# A nanobody on the helical face of a DUF6388 protein

The surface covered by this nanobody was mostly helical, with hydrophobic side chains lying among charged and polar ones. It belonged to a DUF6388 family protein from an unclassified *Pseudomonas*, possibly a single domain of it. Every structure and binding effect described here was computed, not measured.

Target sequence: MDIESRYNAASAKYFAQNPALTQEIEAAIAASLAEIQAVGSTVEQERELRQMEAFATEAIDRGLEIHELVIRLLADSPEQAQAWQLEHHRQVAGSLGMDWEQYKAMNLIG

Starting nanobody: QVQLVESGGGLVQAGASLRLSCAASGSLFYSSFQYAGWYRQAPGKQRELVAAISFSSDGTNYADSVKGRFTISRDRAKNMVYLQMNSLKPEDTAVYYCNFLETIGFYDEISWGQGTQVTVSS

The two are predicted to dock like this:
Amino acid sequence: MDIESRYNAASAKYFAQNPALTQEIEAAIAASLAEIQAVGSTVEQERELRQMEAFATEAIDRGLEIHELVIRLLADSPEQAQAWQLEHHRQVAGSLGMDWEQYKAMNLIG
Amino acid sequence: QVQLVESGGGLVQAGASLRLSCAASGSLFYSSFQYAGWYRQAPGKQRELVAAISFSSDGTNYADSVKGRFTISRDRAKNMVYLQMNSLKPEDTAVYYCNFLETIGFYDEISWGQGTQVTVSS
């Protein structure tokens, strides 16, 4: 399961566990239909944005980065959680142009 | 997208100090910054990492050529990152760029500033 699929599955699980929040998002969209159409957006794009906002807020409320919240919702074992955490760090090191050993030292990864 | 503005560059003599600042504005409330860094590019050279700082661990990384002379720091409340540059050498002459890496949903996005010129005369 790739990073995008994991995020999508974790987000879906989170909103399934929080139906009141889902109802609030749908009500806000229904109240904003004219504004959504006026800016050339779609209901689906607006839902995705509001869901991203709510998911990120949940991560902040738990003191977690977004990828950590995904792992908390989906990982079946400590070993899987660690593997997914290392995968994230490898991608960040690549994006920063950092050597992997330098990146690990900066983040105190063993 | 986050907008980054560097400041503090200029022309100085060798041995002088400068402090660069990088201000992040327009950040999305559903994203979080993971890292910030300073990079530099001299004429005819590739852009190189100068210093980086982790927002979660406060861990830092420096290029060997600047260790002991440059210090990266941040102000969490203001979304600012700084580079204190001491004992400047003509070899430090370059355009200095800051970047911030933030997580947006399932992907990381890097935002870059426009650059600030640092010129060190002998």

Residues are numbered sequentially along each chain, without an antibody numbering scheme. All three of the binder's variable loops, CDR1, CDR2 and CDR3, reached the target. Mutations always refer to the binder, and each mutant was built on and compared with the template, the best design up to that point.

## CDR1 and CDR3 against the helices

For Tyr30Ile/Gln34Tyr, in CDR1, the model predicted essentially unaltered binding. Tyr30 had rested on target Leu49, Met52 and Glu53, whereas isoleucine only grazed Ile60. Tyr34 kept the contact with target Glu65 and added a hydrogen bond to the backbone of Ile66. Loss and gain may have offset each other, and the starting design remained the template.

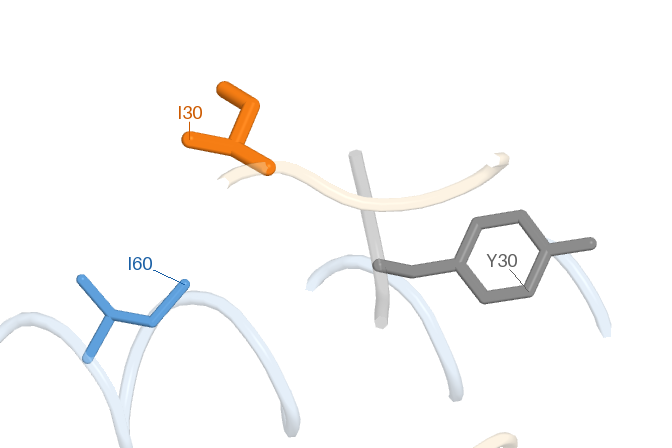
Tyr30Ile near target Ile60, with the old binder overlaid on the new pose; in the close-ups, the old side chain is gray, the new one orange and target residues blue. Here and below, any dashes link polar atoms that lie close in one sampled model; the text goes by what most predictions agree on, which may be fewer bonds.

Grafting Asp108Tyr into CDR3 left the predicted grip about the same. Aspartate had only brushed target His88 and Val92, while tyrosine lay against both and hydrogen-bonded to His88. However, binder Phe29 and Tyr30 lost contacts elsewhere, perhaps cancelling the gain. The mutation was not kept.

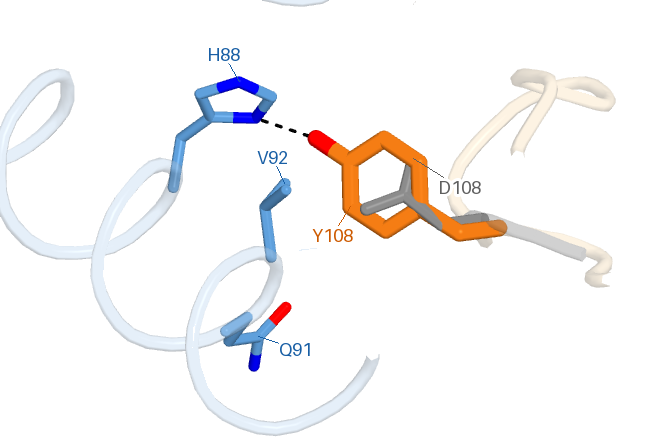
Asp108Tyr with target His88, Gln91 and Val92.

## CDR2 beside target Met106 and Asn107

Predicted binding by Thr60Val resembled that of the template. Replacing the threonine hydroxyl with a methyl group left the same glancing contact with target Met106.

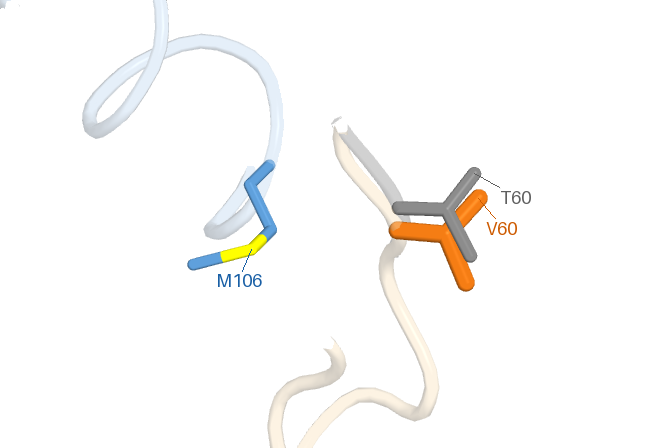
Thr60Val beside target Met106.

Against the same template, Thr60Met was also predicted to make little difference. Even this longer side chain only skimmed target Met106, suggesting that the position was too peripheral for hydrophobicity to help. Thr60 stayed.

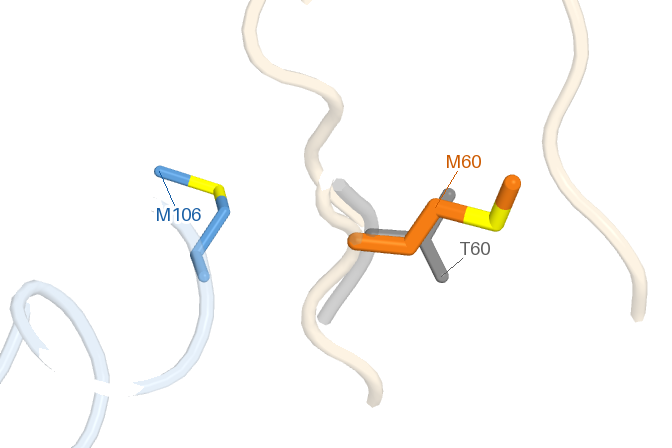
Thr60Met beside target Met106.

For Ser54Asn, the computed verdict was favorable. Both serine and asparagine hydrogen-bonded to target Asn107, and binder Tyr30 actually lost contact with target Leu49 and Met52. The longer amide, which can both donate and accept hydrogen bonds, may have met its partner with better geometry, though the contacts did not establish this. The mutant became the template.

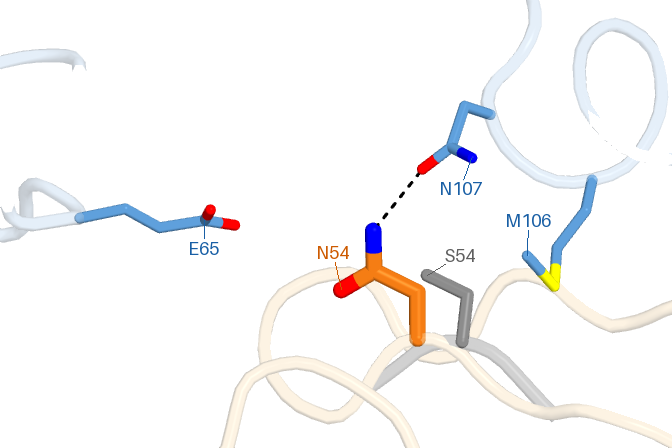
Ser54Asn with target Glu65, Met106 and Asn107.

## The patches around target Leu96 and Met52

Introducing Tyr35Trp/Thr103Leu gave much looser predicted binding. Tyr35, in CDR1, had nestled among target Val92, Leu96, Tyr103, Met106 and Asn107, hydrogen-bonding to Tyr103 and Asn107. Tryptophan kept the packing and reached Met98 too, but made neither hydrogen bond. In CDR3, Leu103 gave up threonine's contact with target Ile66. The missing tyrosine hydroxyl was a plausible cause, but the mutations were not separated, and both were dropped.

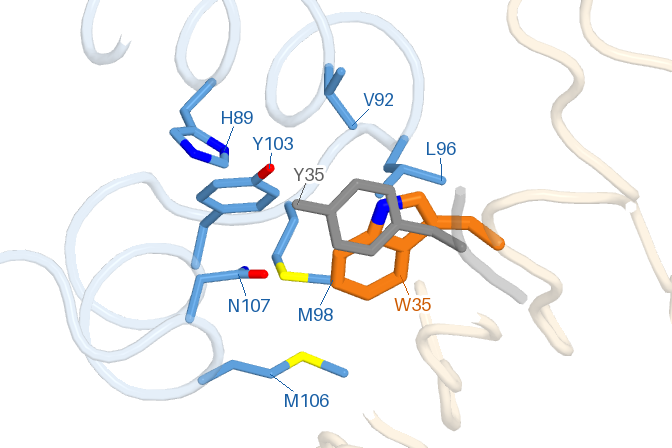
Tyr35Trp amid target Val92, Leu96, Met98, Tyr103, Met106 and Asn107.

The model's output for Ile104Trp, in CDR3, was improved binding. Isoleucine had scarcely reached target Met52, whereas the broad indole ring settled against it. Binder Phe106 also gained contact with Met52, and Thr103 with target His88. Flexible methionine side chains fit well against aromatic rings, so better coverage of this one probably helped. Trp104 joined Asn54 in the template.

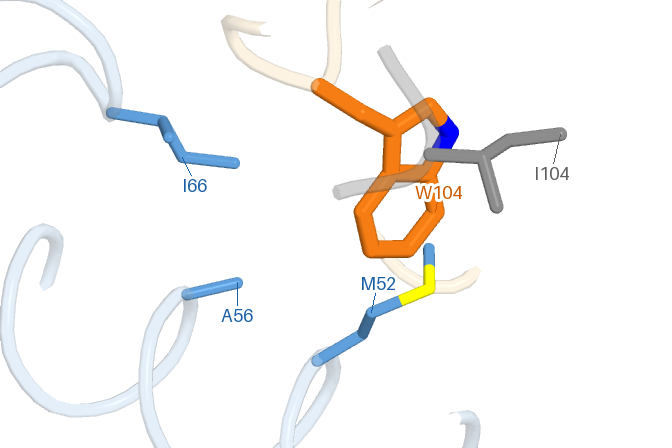
Ile104Trp with target Met52, Ala56 and Ile66.

Grafting on Asn61Phe/Asp108Thr loosened the predicted grip. In CDR2, phenylalanine extended asparagine's contact with target Gln102 to Met98 and Met106. In this template, however, Asp108 hydrogen-bonded to target Gln91 and Ser95 and lay against Val92, while threonine merely brushed Ser95. Binder Ala52 and Phe106 also lost methionine contacts. These losses may have outweighed the added packing, and the pair was discarded.

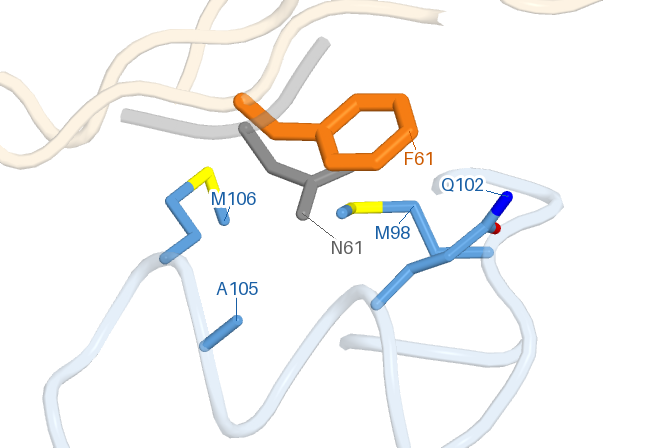
Asn61Phe with target Met98, Gln102, Ala105 and Met106.

Predicted binding by Phe106Val trailed the template's by a wide margin. The CDR3 phenylalanine had spanned target Glu4, Tyr7 and Met52, but valine reached only Glu4 and Tyr7. A short, branched side chain apparently could not replace a ring bridging these helices, so Phe106 stayed.

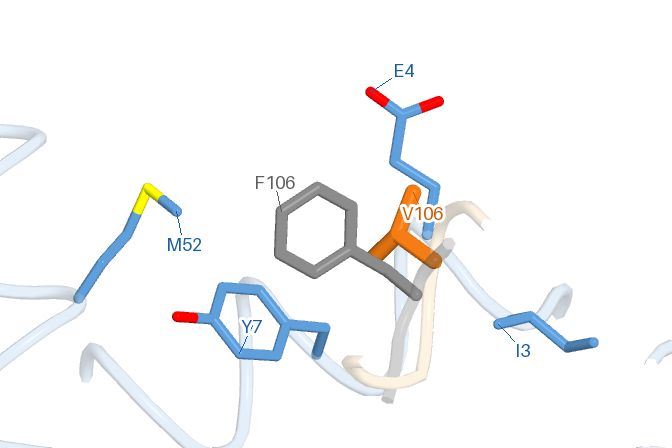
Phe106Val with target Ile3, Glu4, Tyr7 and Met52.

## Along the three loops

Tyr30Phe/Asn99Lys was predicted to leave the nanobody a poorer binder. Tyr30 had by now shifted onto target Ile60 and Ile66, but phenylalanine found no lasting partner. In CDR3, Lys99 hydrogen-bonded to the backbone of target Ser95, where asparagine had made no persistent contact. Lost CDR1 packing or the cost of bringing a charge into the interface could have been responsible. Neither mutation was kept.

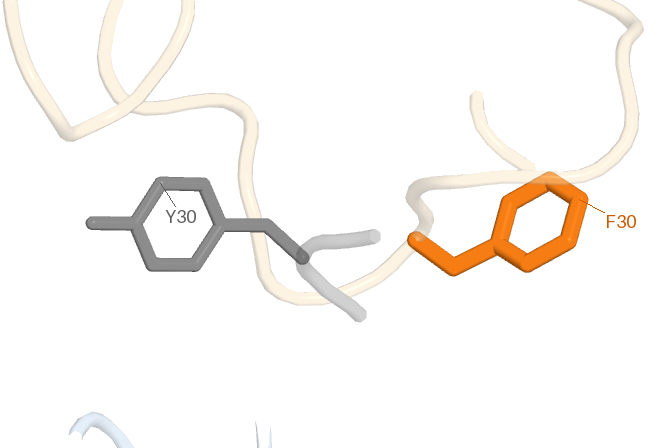
Tyr30Phe, with the old binder overlaid on the new pose and no target residue near enough to draw.

The computed verdict on Gln34Arg/Tyr107Gln was unfavorable. Glutamine 34 had only grazed target Glu65, whereas arginine formed a salt bridge with it and a hydrogen bond to His88. In CDR3, Gln107 abandoned tyrosine's contact with target Met52. Binder Phe106 lost Met52 too, and Asp108 lost its hydrogen bond to target Ser95. The salt bridge seemingly could not make up for the disturbed CDR3, and the template stood.

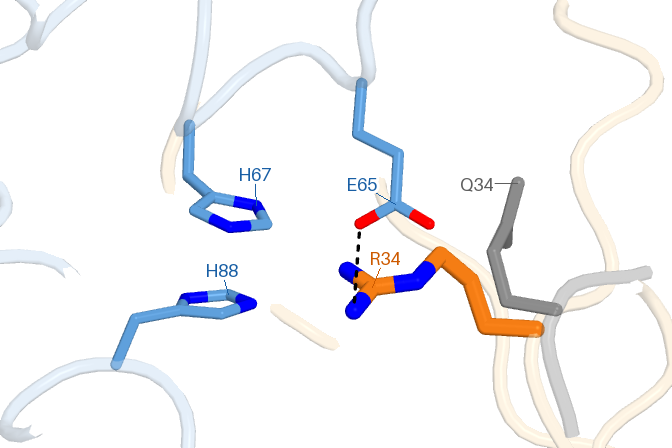
Gln34Arg with target Glu65, His67 and His88.

Introducing Gly59Ile into CDR2 gave looser predicted binding. Glycine had hardly met target Met106, while isoleucine pressed against it and Leu108. Neighboring binder residues also gained contacts with Met106, although Ala52 lost target Met98. The contacts did not explain the decline. Glycine permits backbone angles that isoleucine resists, so loop strain was one possibility. Gly59 was retained.

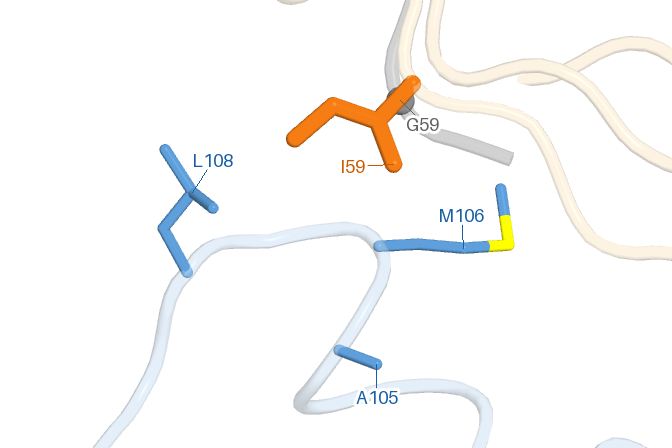
Gly59Ile with target Ala105, Met106 and Leu108.

For Tyr35Ile, the model returned impaired binding. Isoleucine still touched target Leu96, Tyr103 and Met106, but lost Val92, Asn107 and the hydrogen bonds, despite new contacts made by nearby binder Phe33. This mutant isolated position 35. Together with the tryptophan mutant, it suggested that the site needed a ring and a hydroxyl together, and Tyr35 stayed.

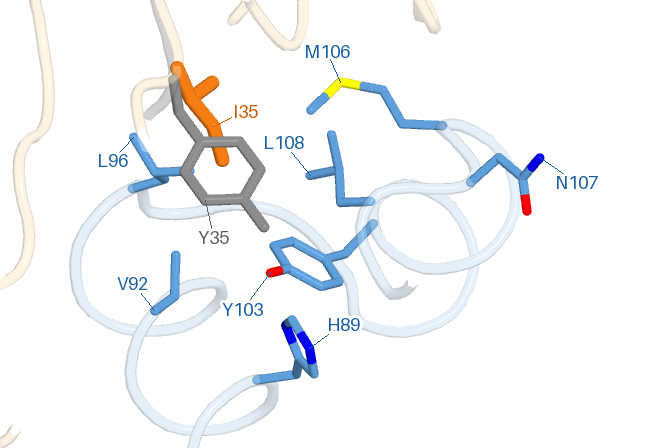
Tyr35Ile amid target Val92, Leu96, Tyr103, Met106 and Asn107.

Grafting on Phe29Pro/Phe55Tyr weakened the predicted grip. Phe29, in CDR1, had lain across target Glu53 and Ala56, while proline only brushed Glu53. Position 55, in CDR2, made no lasting contact with either side chain, and several CDR3 contacts were lost. Proline, which both removes the aromatic surface and constrains the backbone, was the likelier cause, though it was not tested alone. The pair was dropped.

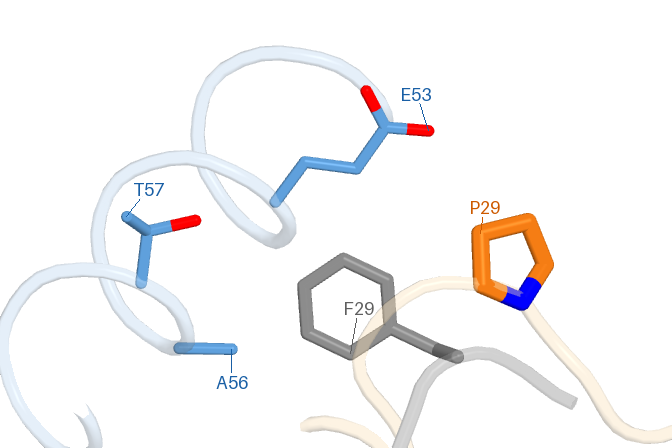
Phe29Pro with target Glu53, Ala56 and Thr57.

## Target Glu65, Ile66 and the neighboring helices

Predicted binding by Ser56Arg/Thr103Ala surpassed that of the template. Ser56, in CDR2, had had no stable partner, but arginine reached target Glu65 and formed a salt bridge. Ala103 gave up threonine's packing against target His88 and only grazed it and Ile66, while binder Trp104 gained contact with Ile66. Charge pairing, extra room for the tryptophan, or both may have helped. Both mutations entered the template.

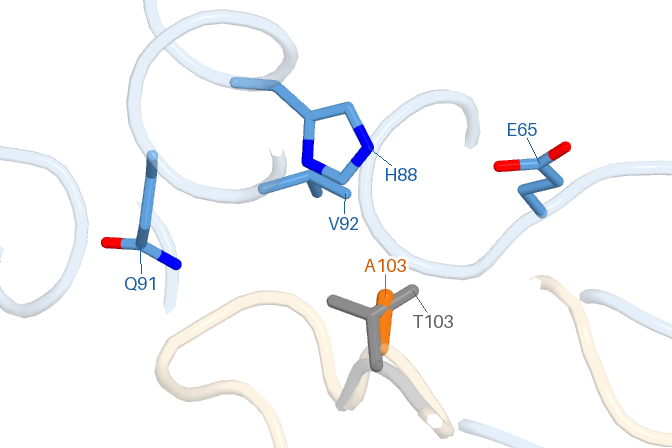
Thr103Ala with target Glu65, His88, Gln91 and Val92.

Against this template, Phe106Tyr was predicted to make a poorer binder. Tyrosine kept target Glu4 and Tyr7 and reached Ile3, but lost Met52, while binder Tyr30 and Trp104 both lost target Ile66. The added hydroxyl formed no hydrogen bond to the target and may have unsettled the neighboring packing. It was not kept.

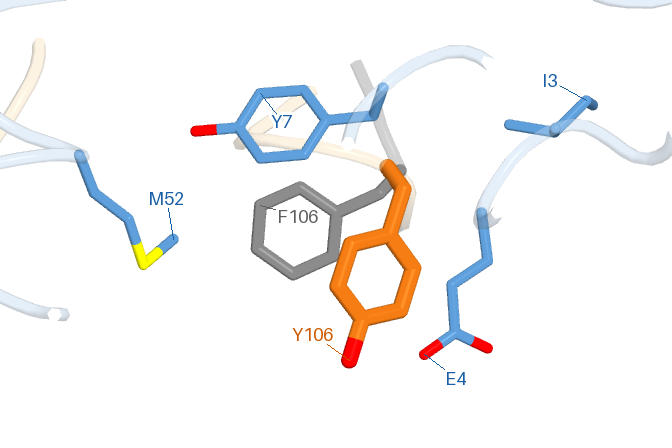
Phe106Tyr with target Ile3, Glu4, Tyr7 and Met52.

For Ala103Trp, the computed verdict was neutral. Where alanine had made only light contact, tryptophan covered target Ile3, Ile66, His88, Gln91 and Val92. Yet binder Tyr30, Leu101 and Trp104 lost their contacts with target Ile60, Val92 and Ile66, respectively. The large ring seemed mainly to take over surface from its neighbors, and Ala103 stayed.

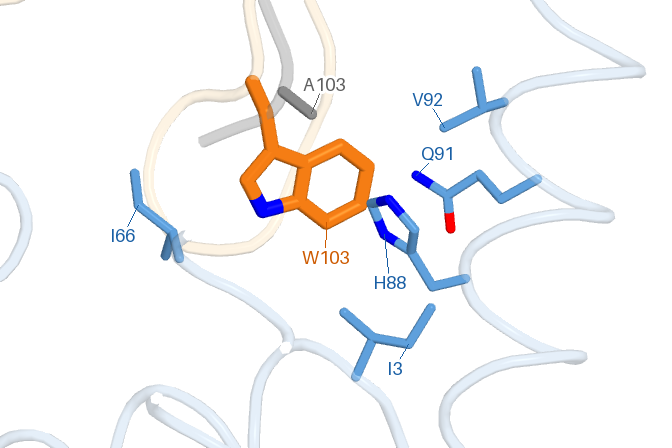
Ala103Trp with target Ile3, Ile66, His88, Gln91 and Val92.

Introducing Phe29Trp left predicted binding roughly steady. Phenylalanine had touched target Glu53, Ala56 and Thr57, and tryptophan kept only Glu53. Given the earlier proline mutant, an aromatic ring here may have mattered more than its exact footprint. The template was unchanged.

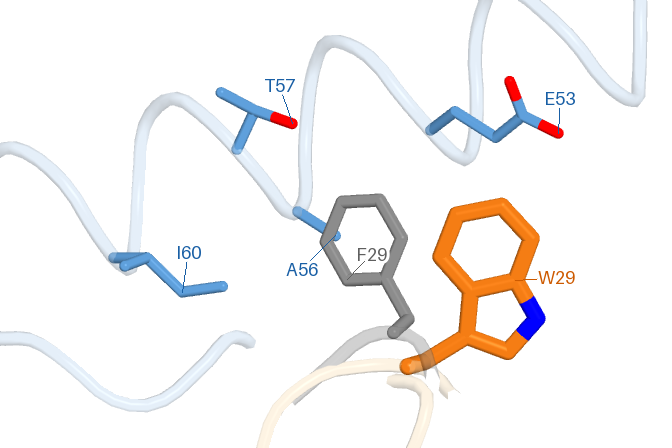
Phe29Trp with target Glu53, Ala56, Thr57 and Ile60.

The model's output for Tyr30Gly/Phe106Tyr was impaired binding. Glycine lost tyrosine's contacts with target Ile60 and Ile66, and binder Trp104 again lost Ile66. This time Tyr106 retained target Glu4, Tyr7 and Met52, so its drawback may have gone beyond the loss of Met52. Because Phe106Tyr was unfavorable alone, the share due to Gly30 remained uncertain. Neither was kept.

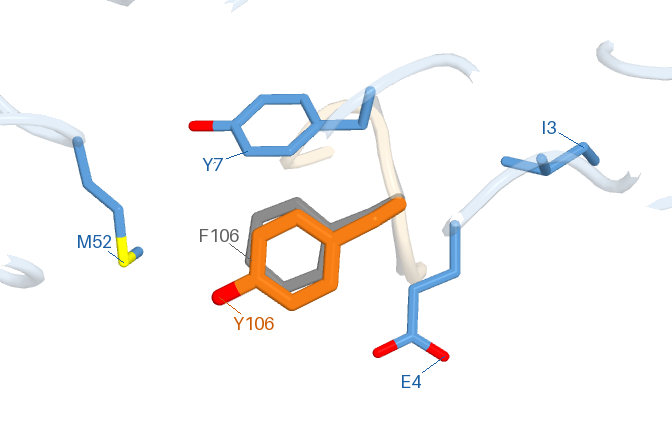
Phe106Tyr, from the double mutant, with target Ile3, Glu4, Tyr7 and Met52.

## The interface as a whole

The best design carried Ser54Asn/Ser56Arg/Thr103Ala/Ile104Trp. It was predicted to bind far better than the starting nanobody, with moderate confidence in the modelled interface.

Final nanobody: QVQLVESGGGLVQAGASLRLSCAASGSLFYSSFQYAGWYRQAPGKQRELVAAINFRSDGTNYADSVKGRFTISRDRAKNMVYLQMNSLKPEDTAVYYCNFLEAWGFYDEISWGQGTQVTVSS

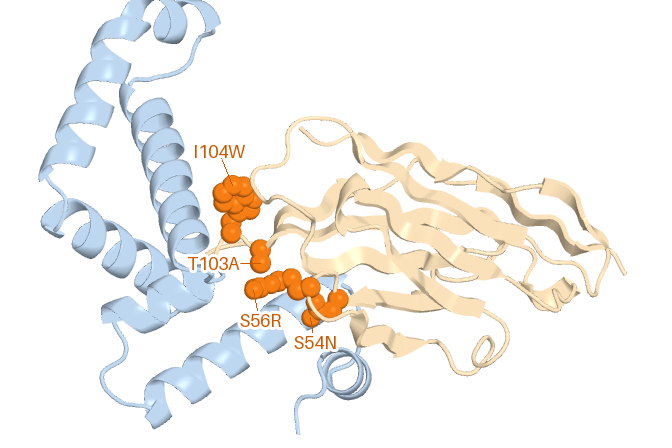
The final complex, with the target pale blue, the binder pale orange and side chains that differ from the start shown as orange spheres.

The predictions favored aromatic side chains on two patches. Binder Tyr35 packed around target Leu96 while hydrogen-bonding to Tyr103 and Asn107. Binder Trp104 and Phe106 shared target Met52, with the tryptophan extending to Ala56 and Ile66 and the phenylalanine to Glu4 and Tyr7. In CDR1, an aromatic residue at 29 and tyrosine at 30 covered neighboring surface, although their individual importance was less certain.

Around these patches, the predictions favored polar partners: binder Asn54 for target Asn107 and, tested only alongside Ala103, Arg56 for target Glu65. Binder Asp108 hydrogen-bonded to target Ser95, though tyrosine had been tolerated there in the starting design.

Extra hydrophobicity at binder position 60 and extra bulk at 103 brought no predicted benefit. The predictions argued against replacing Tyr35, shrinking Phe106 or adding a hydroxyl to it, putting isoleucine in place of Gly59, and seeking new contacts at the expense of those CDR3 already made.